A binder for this site on bacterial deoxyuridine 5'-triphosphate nucleotidohydrolase faces a mixed chemical problem. The surface offers greasy side chains that favor burial, but among them lie arginines, hydroxyls and backbone groups that need polar partners once water is displaced.

The target sequence: MSDVPSIKVPVQLEEGATLPQYQTAGAAGMDVTCTHDVVLQPGERASVGTGLRVMIPEGYEIQVRPRSGLAIRHGITMVNSPGTIDSDFRGEIKILMINLGSDVVTLSKGERIAQFVLAPVVRAELVITDALDETERGTGGFGSTGK

The starting design, a 67-residue minibinder: RDYSFEVEDFPDGDAVARFYFRDGDQRVLQKLYFDKDDDFLAAKTYVLRNGEYQLQPEYRLPNFREH

Here is the predicted structure of the unmutated complex.
């Protein structure tokens, strides 16, 4: 039987933090919760702590994805979507959230605020060149189908 | 206010939330796409420059279809 590969990611949990878990065997990511109640007034942004510090293996990142419920029902997003946590970051993971709806929203301690996805990264080796091969697209921008 | 959001549902069950806001001196439009099962599909961010929202480098999953 084939298994989905897994990689160990060392984690430190601060007081009040919950270890993220995959909800199903097929889930691409893990839900992440806040460690404190946060009240977001309309238009307000806040840095929301997760209480998690991670040691992501080299060659990987953790992608931080927004939750549809917060976005669609409440107008709450992350200022950087999706976010990226680099493999050399060791600080507490905090999510910069903003309320772009018209109602006050309270994120209660333990509420799911984002999803973490462990993803491989590919590093580019840039090679300077004097010439680029021509392509059908060429230098056309803006939906260049027959411009 | 200097911000708003709106939601559009598509016939295939995907949805987009559009967020208009200010980040410092920049006006931003952020679009977040989700499928019918509420799974994330893509994020597109635009910054207002010279009177036009200009698309920044985007992130999308392979199963995202343009709307």

Every structure and every effect on binding described here came from computation, with no experiment behind it. Each step edited the reference, meaning the best design up to that point.

## Step 1: Phe5, Phe19 and Leu61

Together, F5Y, F19L and L61V were expected to hurt badly. In the reference, binder Phe5 lay against target His74, Gly75 and Gly101, Phe19 covered Ala71, Gly75, Ile76, Thr77 and Leu100, and Leu61 touched Arg65. Smaller side chains may have left gaps, but the variant could not be placed reliably enough to tell.

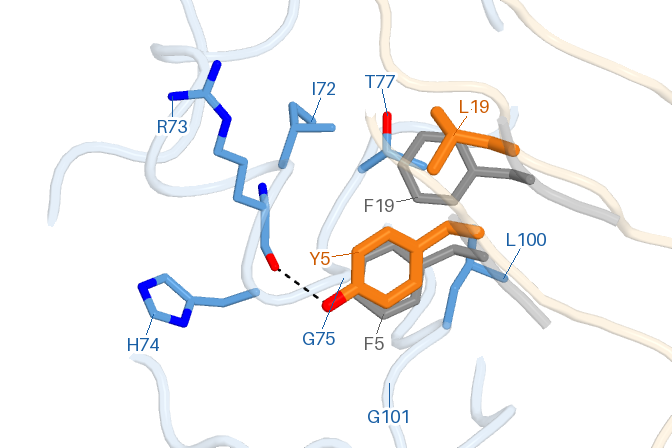
F5Y and F19L near target His74, Gly75, Thr77 and Leu100, with old side chains gray, new ones orange and target residues blue. Only one of the repeated predictions is pictured each time, with dashes for its possible hydrogen bonds; the text counts only contacts that most of the models share.

## Step 2: Serine at 34

Computed binding fell sharply with F34S. The binder's ring had spanned target Pro66, Arg67, Ser68, Ala71 and Ile72, whereas serine only grazed Ser68 and Ile72. Losing so much nonpolar cover probably outweighed a new salt bridge from binder Asp38 to target Arg73.

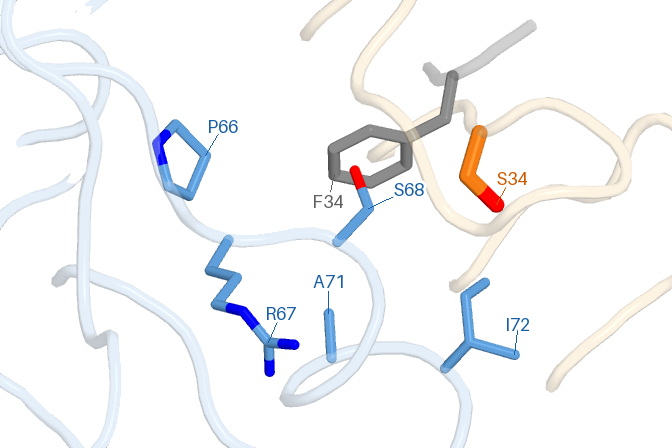
F34S beside target Pro66, Arg67, Ser68, Ala71 and Ile72.

## Step 3: Val7, Phe40 and Leu61

The variant with V7I, F40L and L61Q was predicted to bind far more weakly. Binder Ile7 still met target Ile72, but Leu40 kept only Pro66, giving up Arg65 and Pro82, and Gln61 also let go of Arg65. Uncovering that arginine's long hydrocarbon stem may have contributed.

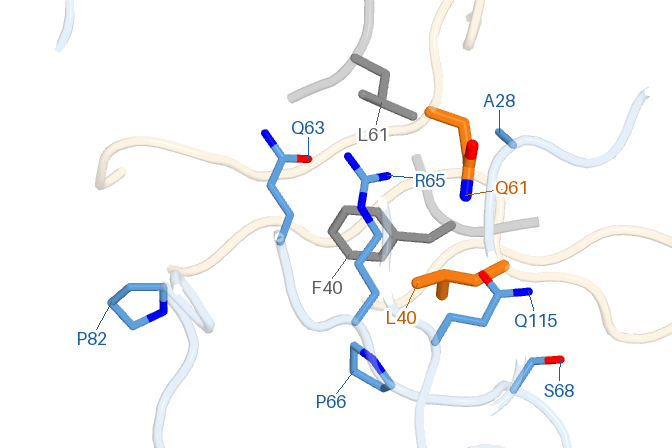
F40L and L61Q near target Arg65, Pro66 and Pro82.

## Step 4: Leu32, Asp38 and Phe40

L32R, D38E and F40I sent computed binding steeply down. Binder Leu32 and Phe40 had both rested on target Pro66, while Asp38 hydrogen-bonded to Ser68. A charge against that nonpolar proline seems a poor match, though no trustworthy complex emerged to show it.

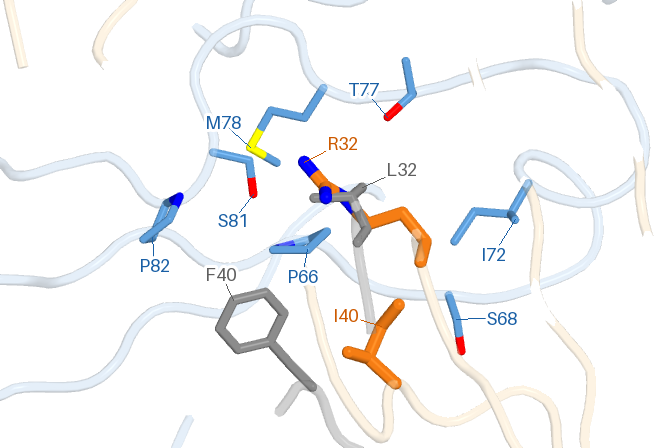
F40I and L32R around target Pro66, Ser81 and Pro82.

## Step 5: Phe19, Asp38 and Phe40

F19N, D38H and F40Y were expected to hurt. Binder Asn19 hydrogen-bonded to target Thr77 but no longer covered Ala71, Gly75 or Ile76. His38 bonded to Ser68 through its own backbone, and Tyr40 lost Pro82. The binder also shifted, breaking its salt bridge to target Arg45, so the cause could not be narrowed down.

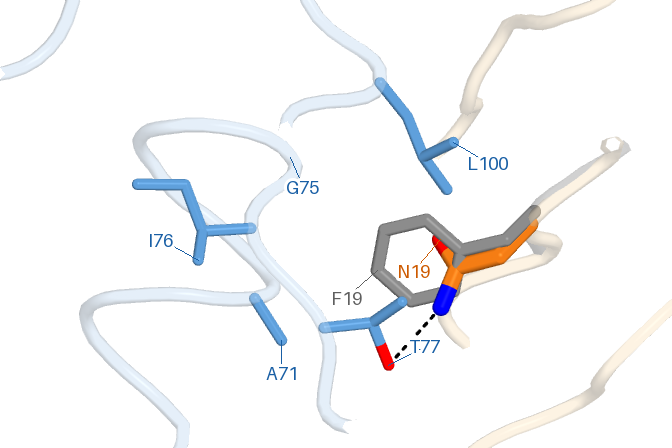
F19N facing target Ala71, Gly75, Ile76, Thr77 and Leu100.

## Step 6: Phenylalanine at 7

With V7F alone, the design was predicted to bind much more weakly. Valine had nestled against target Ile72, but the ring merely brushed Arg73. The binder moved, and its Tyr59 left target Gln63 and Pro82, suggesting that the ring was too bulky here.

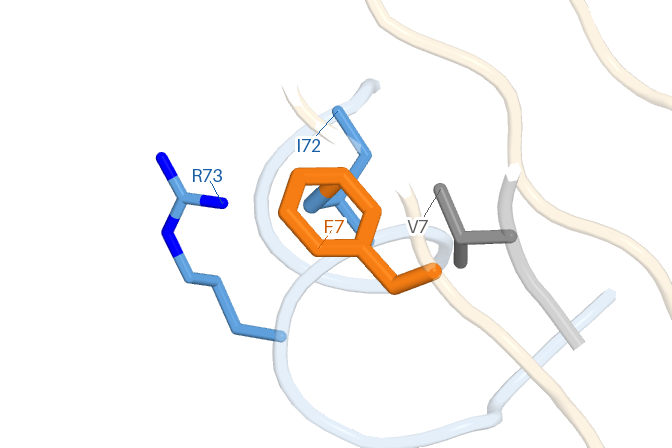
V7F next to target Ile72 and Arg73.

## Step 7: Tyr3, Phe19 and Leu32

Computed binding dropped heavily with Y3I, F19P and L32K. Binder Tyr3 had touched target Leu100 and hydrogen-bonded to the backbone of Pro42 and Gly43. Isoleucine lacks a hydroxyl, proline disrupts strands, and lysine brings charge toward target Pro66. All are plausible causes, but the variant's position was too uncertain to judge.

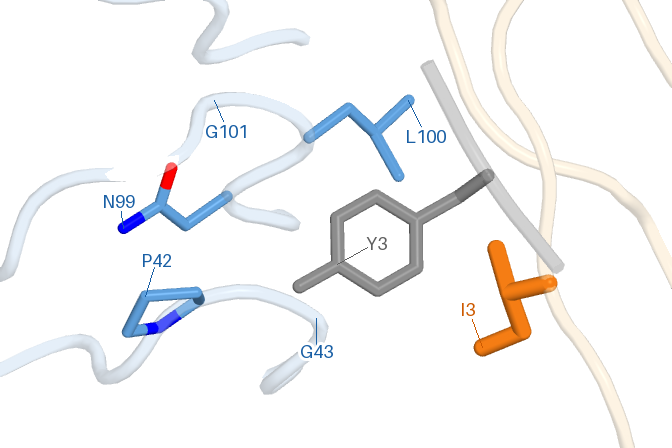
Y3I near target Pro42, Gly43 and Leu100, with the variant laid onto the earlier design's pose.

## Step 8: Tyr3, Phe40 and Ala43

Y3Q, F40W and A43V were expected to hurt greatly. They removed the binder's ring beside target Pro42 and added bulk near Pro82, which binder Phe40 had covered and Ala43 had skimmed. Crowding is possible, though again there was no dependable structure to inspect.

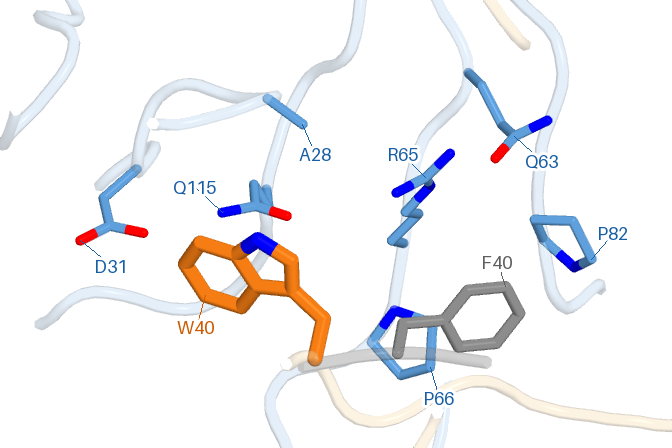
F40W near target Arg65, Pro66 and Pro82, with the variant superimposed on the earlier design's pose.

## Step 9: Gln30, Asp38 and Tyr59

The combination of Q30M, D38S and Y59W was predicted to bind more weakly. Binder Gln30 had hydrogen-bonded to target Thr77 and the backbone of Met78 and Val79; methionine only rested against Thr77 and Ser81. Ser38 bonded to Ser68 through its own backbone, while Trp59 lost the tyrosine's hold on Gln63 and Pro82. The missing polar partners probably mattered.

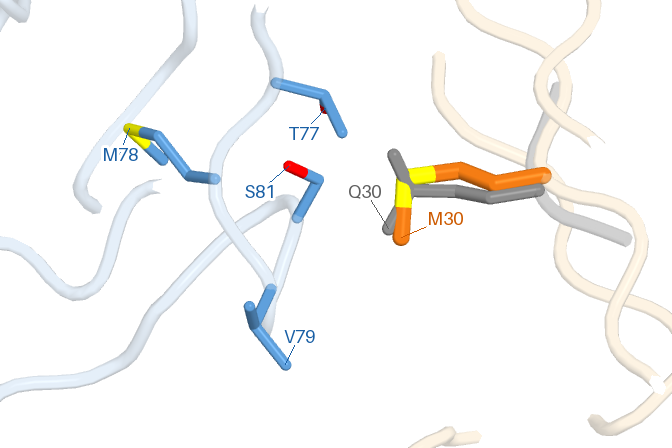
Q30M beside target Thr77, Met78, Val79 and Ser81.

## Step 10: Phe5, Phe21 and Lys31

Computed binding went up with F5W, F21W and K31E, and this became the reference. Binder Trp5 kept the old contacts, added target Arg73 and Leu100, and hydrogen-bonded to the Ala71 backbone, which a phenyl ring cannot do. Trp21 extended from Leu100 to Val79 and Ile98. Position 31 made no lasting contact either way, so the broader rings are the likelier explanation, though neither was tested alone.

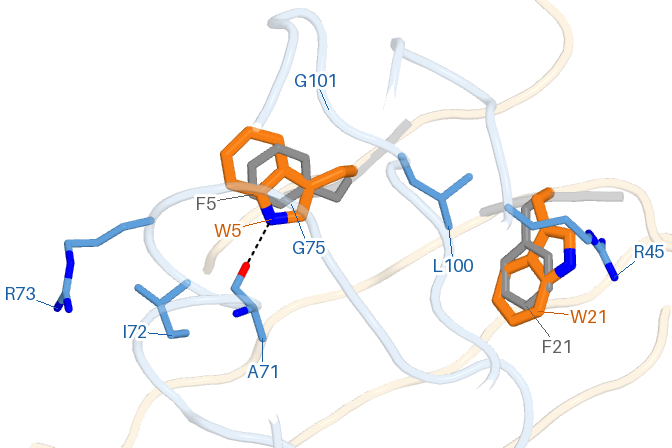
F5W and F21W near target Ala71, Arg73, Gly75 and Leu100.

## Step 11: Glutamate at 23

D23E was expected to help and was carried forward. Both acids formed a salt bridge with target Arg45, and binder Trp21 actually slipped off target Ile98. The contacts did not explain the gain, although the longer side chain may have met the arginine more comfortably.

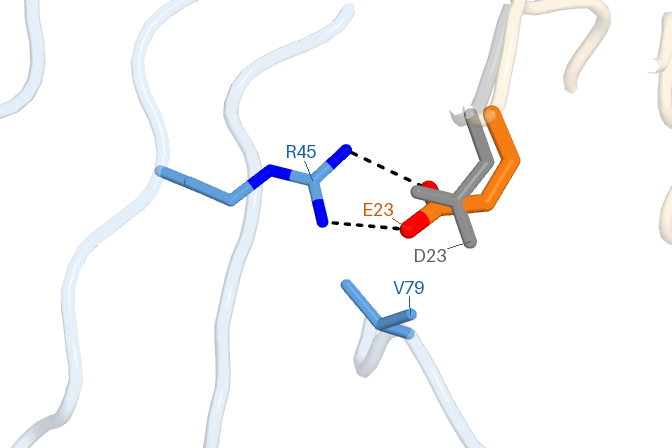
D23E with target Arg45 and Val79.

## Step 12: Serine at 43

A43S left computed binding essentially unchanged, so alanine stayed. The binder's methyl group had by now settled against target Ser81, and serine instead hydrogen-bonded to that residue's backbone. The new bond may only have repaid the cost of taking a hydroxyl out of water.

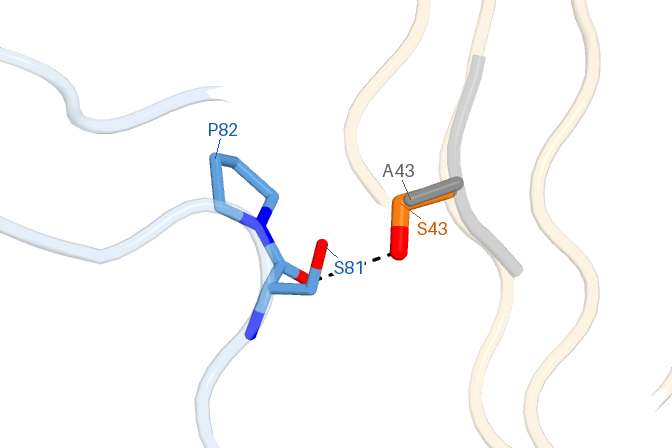
A43S beside target Ser81 and Pro82.

## Step 13: Glu23, Gln30 and Asp38

E23D, Q30L and D38E lowered computed binding. Binder Asp23 scarcely reached target Arg45, and Leu30, like methionine earlier, replaced hydrogen bonds with nonpolar contact at Thr77 and Ser81. Glu38 gained a salt bridge to target Arg73, apparently too little to compensate.

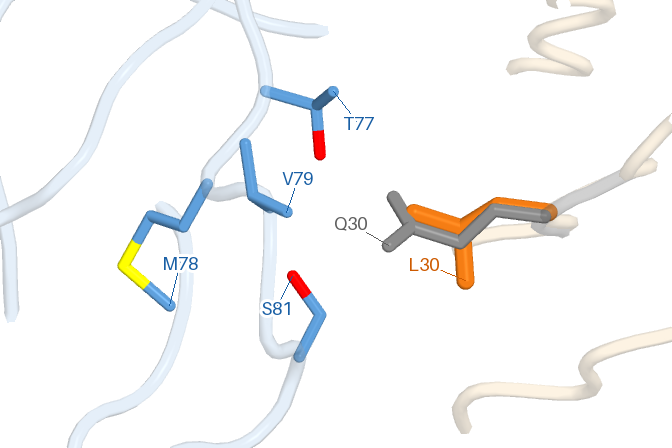
Q30L against target Thr77, Met78, Val79 and Ser81.

## Step 14: Ser4, Asp38 and Pro57

With S4D, D38E and P57N, the design was predicted to bind more tightly and became the reference. Binder Glu38 stayed against target Ser68 but traded the hydrogen bond there for a salt bridge with Arg73, this time with Glu23 and Gln30 in place. Position 4 still only skimmed target Leu100, and 57 had no stable contact. That points to the salt bridge without isolating it.

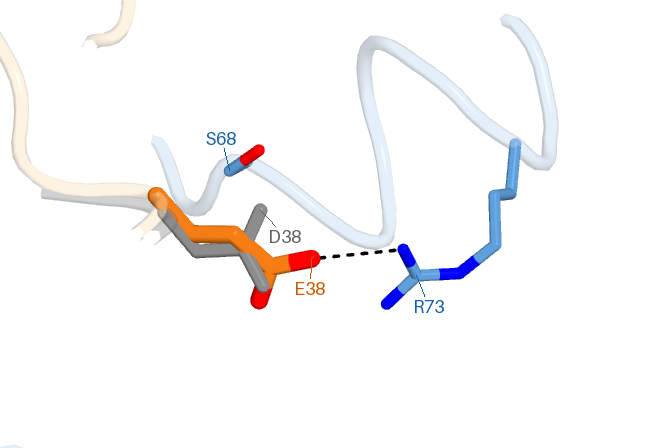
D38E between target Ser68 and Arg73.

## Step 15: Leucine at 34

F34L was expected to hurt severely. The binder's leucine held target Ser68 and Ile72 but missed Pro66, Arg67 and Ala71. Being nonpolar was apparently not enough to replace the ring.

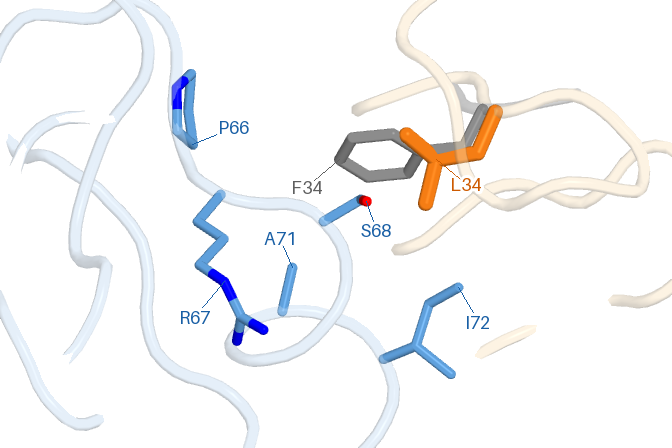
F34L facing target Pro66, Arg67, Ser68, Ala71 and Ile72.

## Step 16: Valine at 34

Computed binding plunged with F34V. Valine too reached only target Ser68 and Ile72, and binder Phe40 lost target Pro66. Taken with serine and leucine, this suggested that the patch needed the ring's reach and flat face.

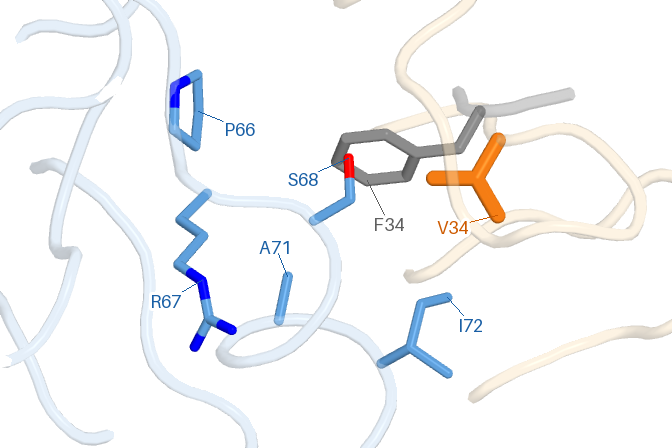
F34V by target Pro66, Arg67, Ser68, Ala71 and Ile72.

## What the target wants

The best design came from step 14, carried S4D, F5W, F21W, D23E, K31E, D38E and P57N, and was predicted to bind far more tightly than the start.

Its sequence: RDYDWEVEDFPDGDAVARFYWREGDQRVLQELYFDKDEDFLAAKTYVLRNGEYQLQNEYRLPNFREH

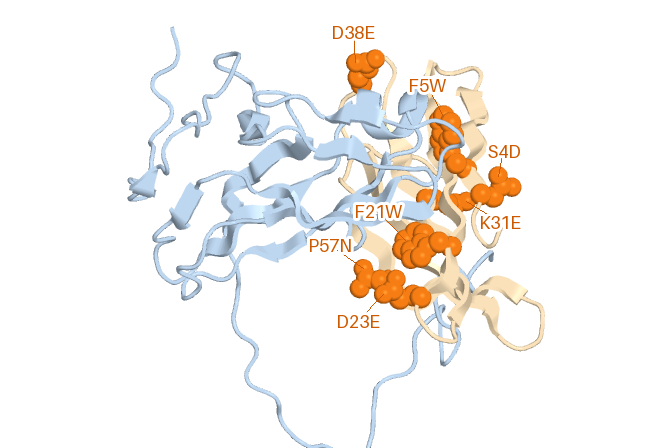
The whole final complex, with the target pale blue, the binder pale orange and side chains that differ from the start as orange spheres.

The predictions favor an aromatic core on the binder's strands. The clearest case is Phe34, spanning target Pro66 to Ile72. Grouped edits also support Phe19 over target Ala71 and Thr77, tryptophans at 5 and 21 around target Leu100, and nonpolar Leu32, Phe40 and Leu61 against target Arg65 and Pro66. Beside target Ile72, they favor compact valine over a ring at binder position 7.

Around that core, they favor well-placed polar groups: binder Glu23 for target Arg45, probably Glu38 for Arg73, Gln30 for Thr77 and the adjacent backbone, and tyrosines at 3 and 59 for Gly43 and Gln63. Binder position 43 accepts alanine or serine. They argue against shrinking Phe34 or enlarging Val7 to phenylalanine and, less certainly, against shrinking the other rings, charging position 32 or making position 30 nonpolar.